Scientist: What catches my eye on this target, the pilus assembly protein PilZ from Bacillota, is an arginine exposed on a strand close to greasy residues. The target sequence: MAQEILRVTQKLDIIEEDPETLKKDIYFSRVEDVGAESVLITTPFRRGFYLPPRIGRLIAVRVVADKIPYMFKANLLRYRAEQIPLWEISKPVSFYKIQLRENVRLDISLGVSLEVLTASEETKAIRTLTRDISAGGIQVVLVNPLPIGTVVKATVTLGADFVLETQGTVIRLMPPLPPLDKYFAGIQFAELDPPTKQKIIRFIFAKQAELRMKEKEWFC
The starting binder, a two-helix minibinder of 64 residues: NPHEEYKEQLGAEYERLFSEFDRVFERFEQPDVSPEERQELLDQLEELQEQFDELLRKIREANQ

A model of the two together, with the target as the first chain:
């Protein structure tokens, strides 16, 4: 599966960040061959300039596979000046998806328990519902407002298979949606590890697909 | 005023559902819940969640 992301003729973007300006330059390359232990690419090129071939150089590479952008890092192992200038780079061990999909949001009411973290050891849990969920956070219904900056331990029930337990911070507090006299609070999750983010994203897509199937089956 | 009465009805129904949710969810969180009771509580919570989603949709429409 990881090897199917890198295929001969696949276009690559080599992203170079200037350490002084923090500006990112993009050099263009292409996969010429995928070996057992290394990948052969065209020398990265931008506006008439080749990227200098410093052996051992760590490069950040962006590739689009099946319309999904991924990032990986690799080292320049060797360069070859045959018919065209080529770089032999280390084979990537892992790929990282670019974050656009992590912002998918689903409007849904899920059971959630909030424990406000204080200096006091006795903290009463707030039992409420989400208004929406994404991989980065939730919006919840509150009877009593929580100040912006409040840190909570959130326990969100994502069906029978998965209960998310994580720390979050109140980043937004909104007046109630009439005729309700309850507040809506935006809670941003602390940095979640990639497997946990993936589970939330899969839940969102599965729920959306389930809703479409139900609408289709009812023949309204 | 029928429009205002409808809105008050929606708010009252939301409060009723919220009270029922709180009762069921509080029981669901208890450590002594049996596997059979836990499944029944999950079914109740799922039904309540669907009712909340529909009611919130109605509230948003009434405010537009």
């Amino acid at each position: 599966m990881a090897q199917e992301i890198l295929r001969v003729t696949q276009k690559l973007d080599i992203i170079e960040e200037d350490p002084e300006t923090l500006k990112k330059d993009i050099y263009f390359s292409r996969v010429e061959d995928v070996g057992a232990e290394s990948v052969l690419i065209t020398t990265p090129f931008r506006r008439g300039f080749y990227l200098p071939p410093r052996i051992g150089r760590l490069i950040a590479v962006r590739v689009v596979a099946d319309k999904i952008p991924y990032m990986f890092k690799a080292n320049l192992l060797r360069y070859r000046a045959e018919q065209i200038p080529l770089w032999e780079i280390s084979k990537p061990v892992s790929f990282y998806k670019i974050q656009l999909r992590e912002n998918v949001r689903l409007d849904i009411s899920l059971g959630v328990s909030l424990e406000v973290l204080t200096a006091s050891e006795e903290t009463k849990a707030i039992r409420t519902l989400t208004r929406d969920i994404s991989a980065g956070g939730i919006q919840v219904v509150l009877v009593n407002p929580l100040p912006i900056g409040t840190v909570v331990k959130a326990t969100v029930t994502l069906g029978a298979d998965f209960v998310l337990e994580t720390q979050g911070t109140v980043i937004r507090l909104m007046p109630p949606l009439p005729p309700l006299d309850k507040y809506f609070a935006g809670i941003q999750f602390a940095e979640l590890d990639p497997p946990t983010k993936q589970k939330i994203i899969r839940f969102i897509f599965a729920k959306q697909a389930e809703l479409r199937m139900k609408e289709k089956e009812w023949f309204c | 005023n029928p429009h205002e009465e409808y809105k008050e009805q929606l708010g009252a129904e939301y409060e009723r559902l919220f009270s029922e949710f709180d009762r069921v969810f509080e029981r669901f969180e208890q450590p002594d819940v049996s596997p059979e009771e836990r499944q029944e509580l999950l079914d109740q919570l799922e039904e309540l969640q669907e009712q909340f989603d529909e009611l919130l949709r109605k509230i948003r429409e009434a405010n537009q």

Colleague: That arginine is the target's R127. In the starting model, the binder's E29 forms a salt bridge with it, and the binder's F25 and E26 rest against it. Nearby, the binder's F18, F21 and F52 cover the target's L129. Structures, gains, losses and ties are all computed here; none is measured. Every swap we discuss is in the binder.

Scientist: First candidate: N63→I, in helix 2. N63's side chain hydrogen-bonds to the backbone of the target's P178. Is binding expected to hold, rise or fall?

Colleague: It is predicted to fall, so the start remains the running best. The model no longer places I63 with confidence, so there are no new contacts to read. A likely reason is that isoleucine's side chain cannot hydrogen-bond.

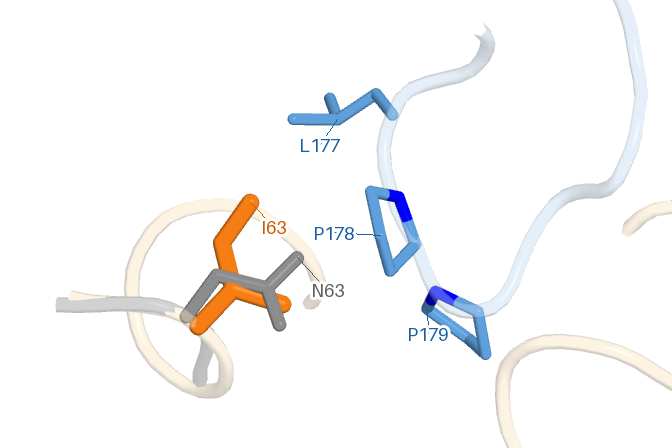
Close-up of N63→I laid onto the earlier pose, near the target's L177, P178 and P179, with the old side chain gray, the new one orange and the target blue. Each close-up shows one of several predicted models, with close polar atoms joined by dashes; the text goes by what most predictions agree on, which may be fewer bonds.

Scientist: Next, F25→K in helix 1. F25 lies on the target's G111, V112, S113 and R127. Would I regret ordering it, binding-wise?

Colleague: Probably; predicted binding gets worse, and F25 stays. No reliable placement comes back for K25. Lysine gives up the aromatic ring and brings a positive charge near R127, which probably hurts.

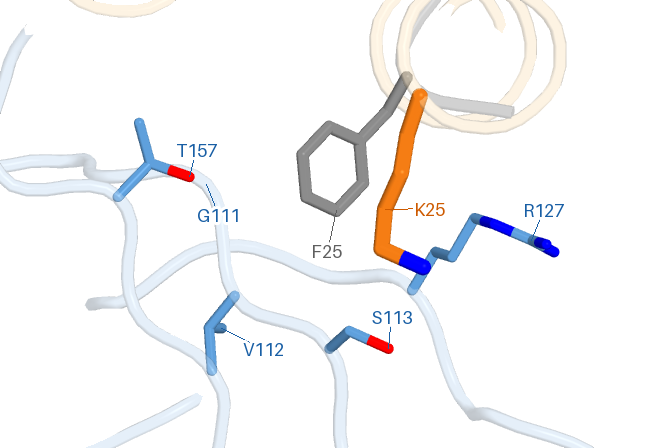
Close-up of F25→K laid onto the earlier pose, with the target's G111, V112, S113, R127 and T157.

Scientist: Now F18→E/R38→K. F18 covers the target's T128, L129 and K182, while R38 has no steady contact. What would you expect this to do to the strength of binding?

Colleague: Probably weaken it, by the predictions, so neither swap is kept. Neither new residue is placed confidently. E18 gives up a greasy contact with L129, which may cost something, but the pair was not tested apart.

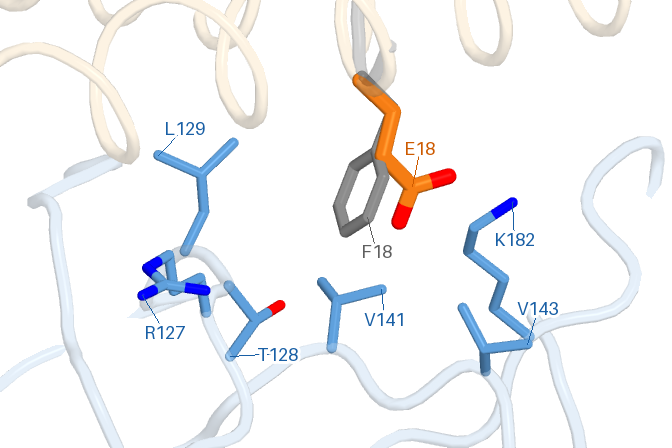
Close-up of F18→E laid onto the earlier pose, with the target's R127, T128, L129, V141, V143 and K182.

Scientist: Then F18→L/F21→Y/E50→D. F18 is as before, F21 sits on the target's G111, T128 and L129, and E50 pairs with the target's K214. How does binding change?

Colleague: The swaps are predicted to erode it, and the running best is unchanged. The model is unsure where all three new residues go. Leucine is smaller than phenylalanine and aspartate shorter than glutamate, so lost reach may contribute, but the blame can't be divided.

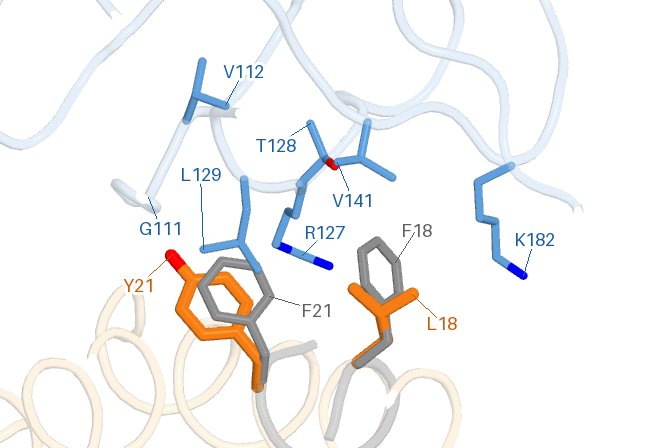
Close-up of F21→Y and F18→L, with the target's G111, V112, R127, T128, L129, V141 and K182.

Scientist: Weaker or stronger: the binder with F21→I/E29→Y? E29 hydrogen-bonds to the target's S113 and pairs with R127.

Colleague: Weaker, as modelled, and both swaps are dropped. Again there is no trustworthy placement. Tyrosine has no negative charge to offer R127, a plausible cost, though F21→I may share in it.

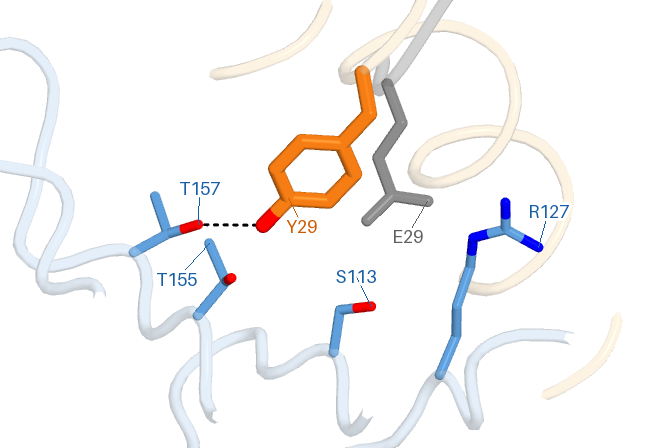
Close-up of E29→Y, with the target's S113, R127, T155 and T157.

Scientist: On to L42→F in helix 2. L42 touches only the target's A160. Should binding hold, rise or fall?

Colleague: It is predicted to rise by a large margin, so F42 is carried forward. F42 reaches T157, G159 and A160, probably because the ring is bigger. R38 now hydrogen-bonds to the backbone of A160 and pairs with the target's D161, while E29 loses its salt bridge with R127.

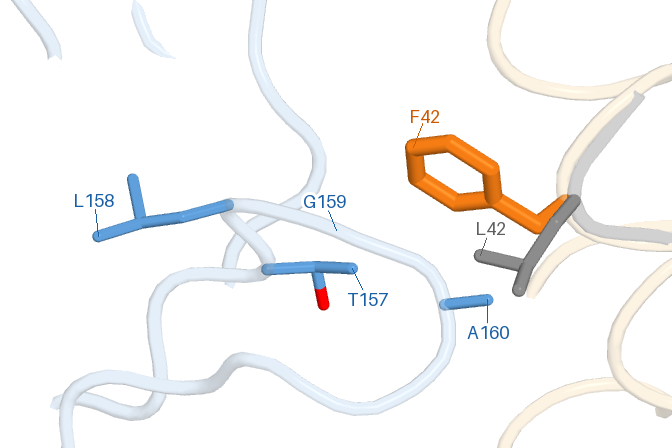
Close-up of L42→F, the old binder laid onto the new pose, with the target's T157, L158, G159 and A160.

Scientist: Is F52→L something I'd regret ordering? F52 rests on the target's L129.

Colleague: Very probably; predicted binding gets far worse, and F52 stays. L52 has no dependable position. Leucine is smaller and lacks the ring, so it likely covers L129 less well.

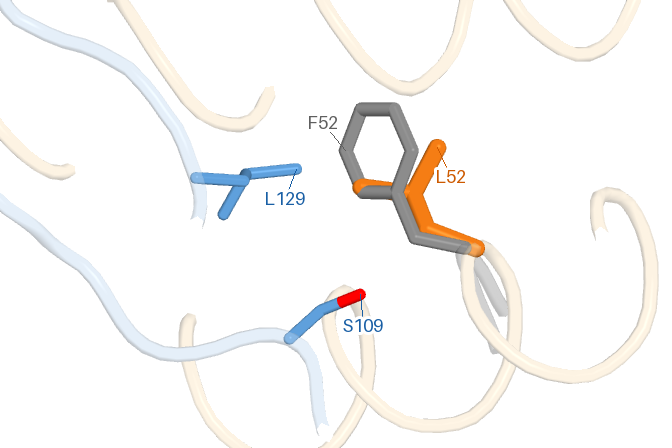
Close-up of F52→L, with the target's S109 and L129.

Scientist: What would Y14→F/L56→M do to the strength of binding? Y14 lies on the target's L180 and K182; L56 only grazes S109 and L180.

Colleague: Probably strengthen it, on the predictions, so both swaps are carried forward. F14 keeps Y14's contacts, and M56 now rests properly on L180. That extra greasy contact may help, but the two swaps came together.

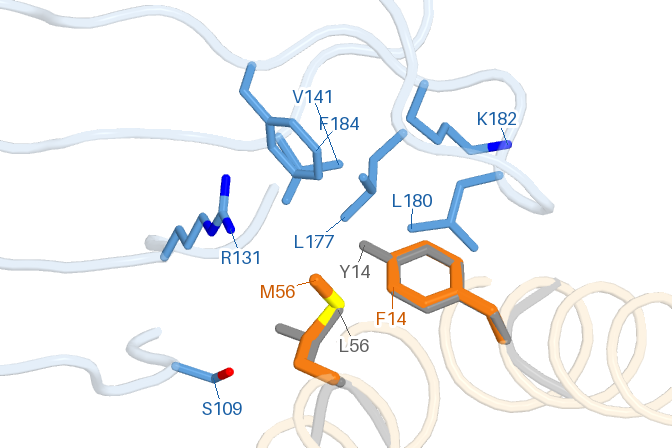
Close-up of Y14→F and L56→M, with the target's S109, R131, V141, L177, L180, K182 and F184.

Scientist: How does F18→E/F52→L change binding? F18 now covers the target's T128, L129 and V143, and F52 still sits on L129.

Colleague: It badly erodes predicted binding, and neither is kept. The binder is modelled in a different pose, with E18 pairing with the target's R212 and touching M213, and L52 against R212. Two rings over L129 are gone, which may be why the original placement is lost.

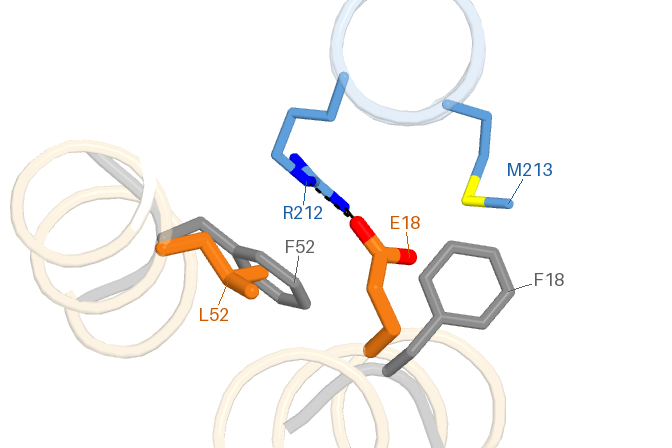
Close-up of F18→E and F52→L, the old binder laid onto the new pose, with the target's R212 and M213.

Scientist: Weaker or stronger: F25→M/R38→Y? F25 touches the target's G111, V112 and R127; R38 has its hydrogen bond to A160's backbone and its salt bridge with D161.

Colleague: Much weaker, by prediction, so both are dropped. M25 keeps only R127, and Y38 just brushes A160. Tyrosine cannot replace the charge facing D161, and methionine has no ring; either could matter.

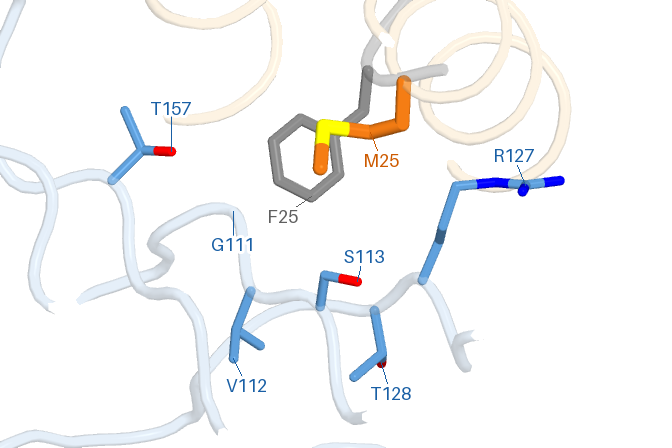
Close-up of F25→M, with the target's G111, V112, S113, R127, T128 and T157.

Scientist: And F18→E/E26→A? F18 is as before, and E26 pairs with the target's R127. Would you expect binding to hold, rise or fall?

Colleague: A predicted fall, so the running best stands. The pose shifts again: E18 pairs with R212 and touches M213, while A26 has no steady contact. Alanine cannot pair with R127, but the contacts don't say which swap moves the binder.

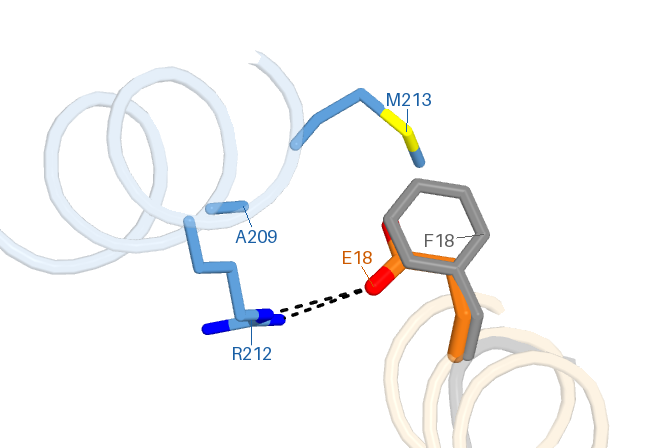
Close-up of F18→E, the old binder laid onto the new pose, with the target's A209, R212 and M213.

Scientist: Would I regret E26→A/L45→M/Q49→G? E26 pairs with R127, L45 has no steady contact, and Q49 hydrogen-bonds to the backbone of the target's S109 and G111.

Colleague: No; predicted binding improves, and all three are carried forward. A26 still rests on R127, and E29 recovers its salt bridge there. M45 and G49 make only marginal contact with G111 and S109. E29 may make up for the lost E26 charge, but the contacts don't fully explain the gain.

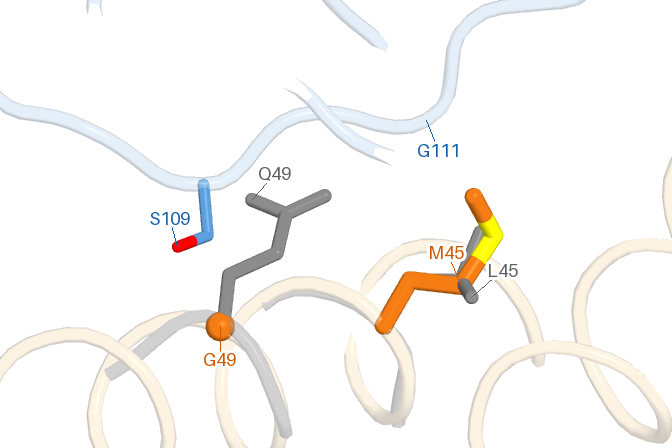
Close-up of Q49→G and L45→M, the old binder laid onto the new pose, with the target's S109 and G111.

Scientist: What about E15→N/D22→L/R38→K? E15 pairs with the target's K182 but sits near its D181, a like charge. D22 pairs with R127, and R38 with D161. Any effect on strength?

Colleague: Probably nothing, as computed, so the running best stays as it is. N15 hydrogen-bonds to D181 and K182, L22 lies on R127 and T128, and K38 stays only loosely near A160 and D161. New contacts may offset the lost salt bridges.

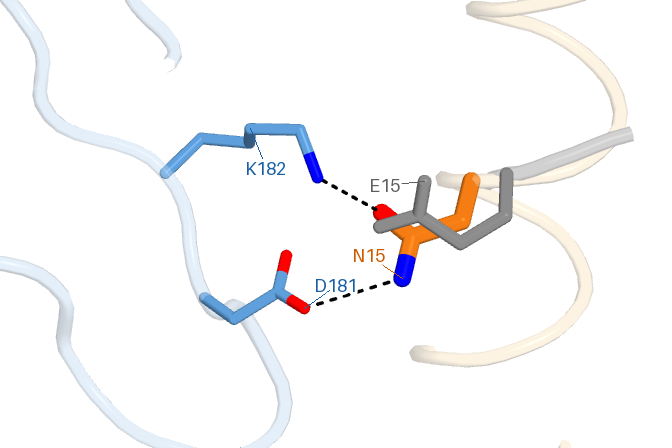
Close-up of E15→N, with the target's D181 and K182.

Scientist: Then E15→N alone, with the same old contacts. In a few words?

Colleague: It leaves predicted binding about as is, and E15 is retained. N15 makes the same two hydrogen bonds. Losing the salt bridge with K182 is probably balanced by losing the like charge near D181.

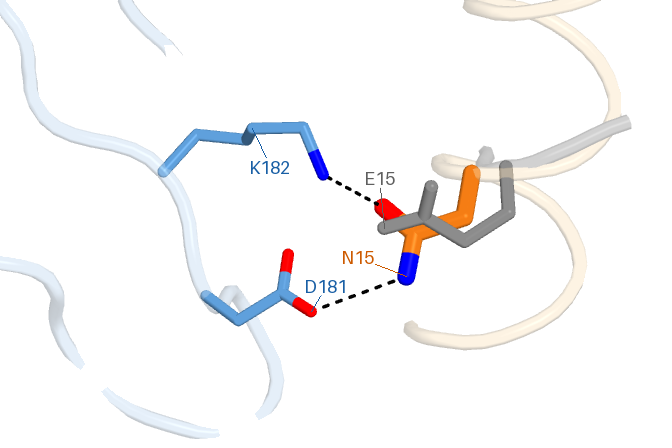
Close-up of E15→N as a single swap, with the target's D181 and K182.

Scientist: Weaker or stronger: F14→Y/R57→M? F14 covers L180 and K182; R57 hydrogen-bonds to the backbone of the target's R47, despite the like charges.

Colleague: Neither, on the predictions, and neither swap is adopted. Y14 keeps the same contacts, while M57 has no steady one. Relief from the like charge may offset the lost hydrogen bond.

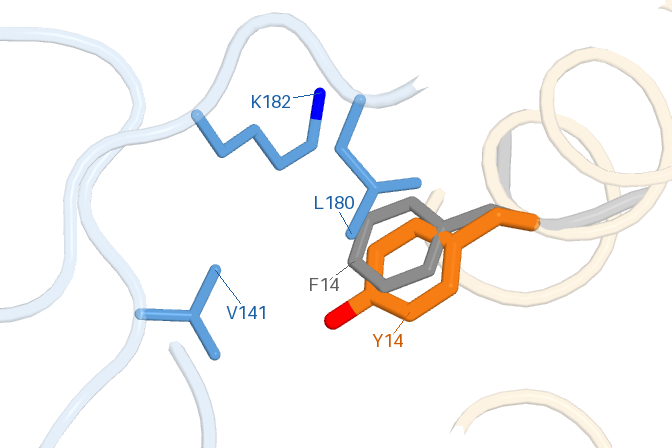
Close-up of F14→Y, with the target's V141, L180 and K182.

Scientist: F28→Q/E29→D/G49→T: does binding hold, rise or fall? F28 lies on the target's T157 and A160, E29 holds S113 and R127, and G49 just meets S109.

Colleague: It likely falls, so none is kept. Q28 loses steady contact, D29 only skims R127, and T49 settles on S109. Aspartate has the right charge but is shorter, which may explain its weaker hold. The three were not separated.

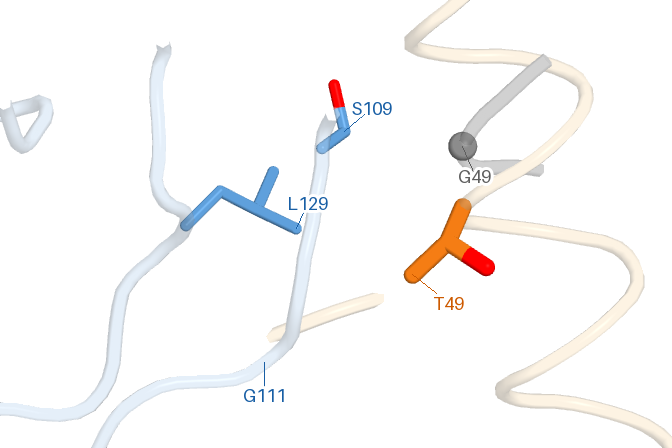
Close-up of G49→T, with the target's S109, G111 and L129.

Scientist: Would I regret F18→E/D22→L? F18 now touches the target's L129, V141, V143 and K182, and D22 pairs with R127.

Colleague: Not really; predicted binding is about unchanged, and the running best stays. E18 pairs with K182, and L22 lies on R127 and T128. The new salt bridge may make up for the greasy contacts F18 gives up.

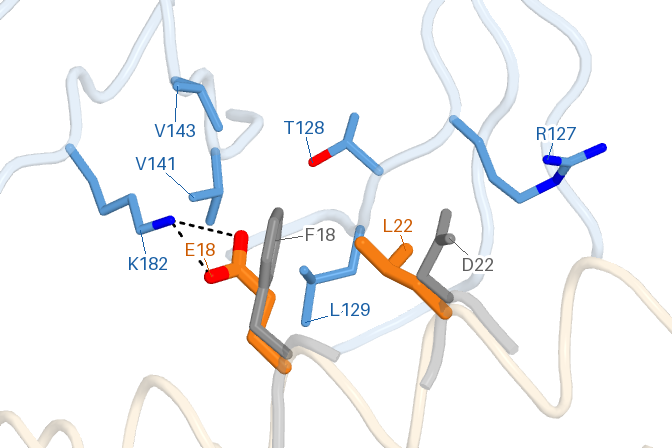
Close-up of F18→E and D22→L, with the target's R127, T128, L129, V141, V143 and K182.

Scientist: So which design finishes on top?

Colleague: The one carrying L42→F, Y14→F, L56→M, E26→A, L45→M and Q49→G, predicted to bind far more strongly than the start. Its sequence: NPHEEYKEQLGAEFERLFSEFDRVFARFEQPDVSPEERQELFDQMEELGEQFDELMRKIREANQ

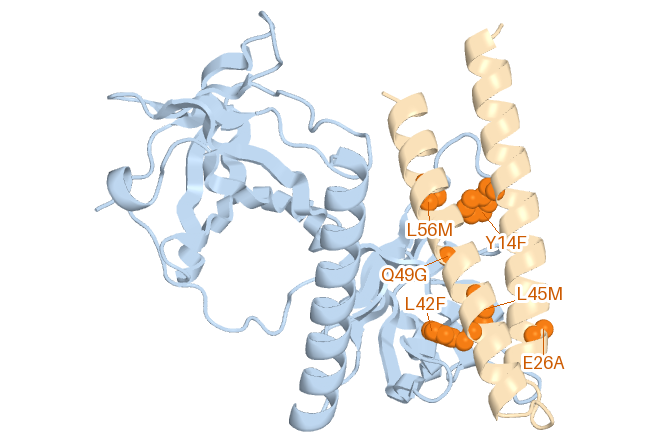
The whole final complex, with the target pale blue, the binder pale orange, and the side chains that differ from the start as orange spheres.

Scientist: What does this target want from a binder, then?

Colleague: The predictions favor large aromatics over its greasy patches. The clearest cases are F52 on L129 and F42 along T157 to A160, where leucine does much worse. F25 should also stay aromatic: lysine alone loses, and methionine loses alongside another swap. F21 and F28 look worth keeping, though they were only changed in company.

Polar positions need a matching partner. N63 should keep its hydrogen bond to P178's backbone. Glutamate at 29 suits R127; tyrosine and aspartate both came with losses, but never alone. At 38, a positive charge suits D161: lysine is tolerated in one mixed candidate, while tyrosine appears in a much weaker one.

Other places are forgiving. Position 15 accepts glutamate or asparagine, 14 seems to accept phenylalanine or tyrosine, and 22 may accept aspartate or leucine. Position 18 depends on context: glutamate accompanies three losses, then a tie once it pairs with K182. What to avoid is shrinking the rings at 42 and 52, putting lysine at 25, or removing the hydrogen-bonding side chain at 63.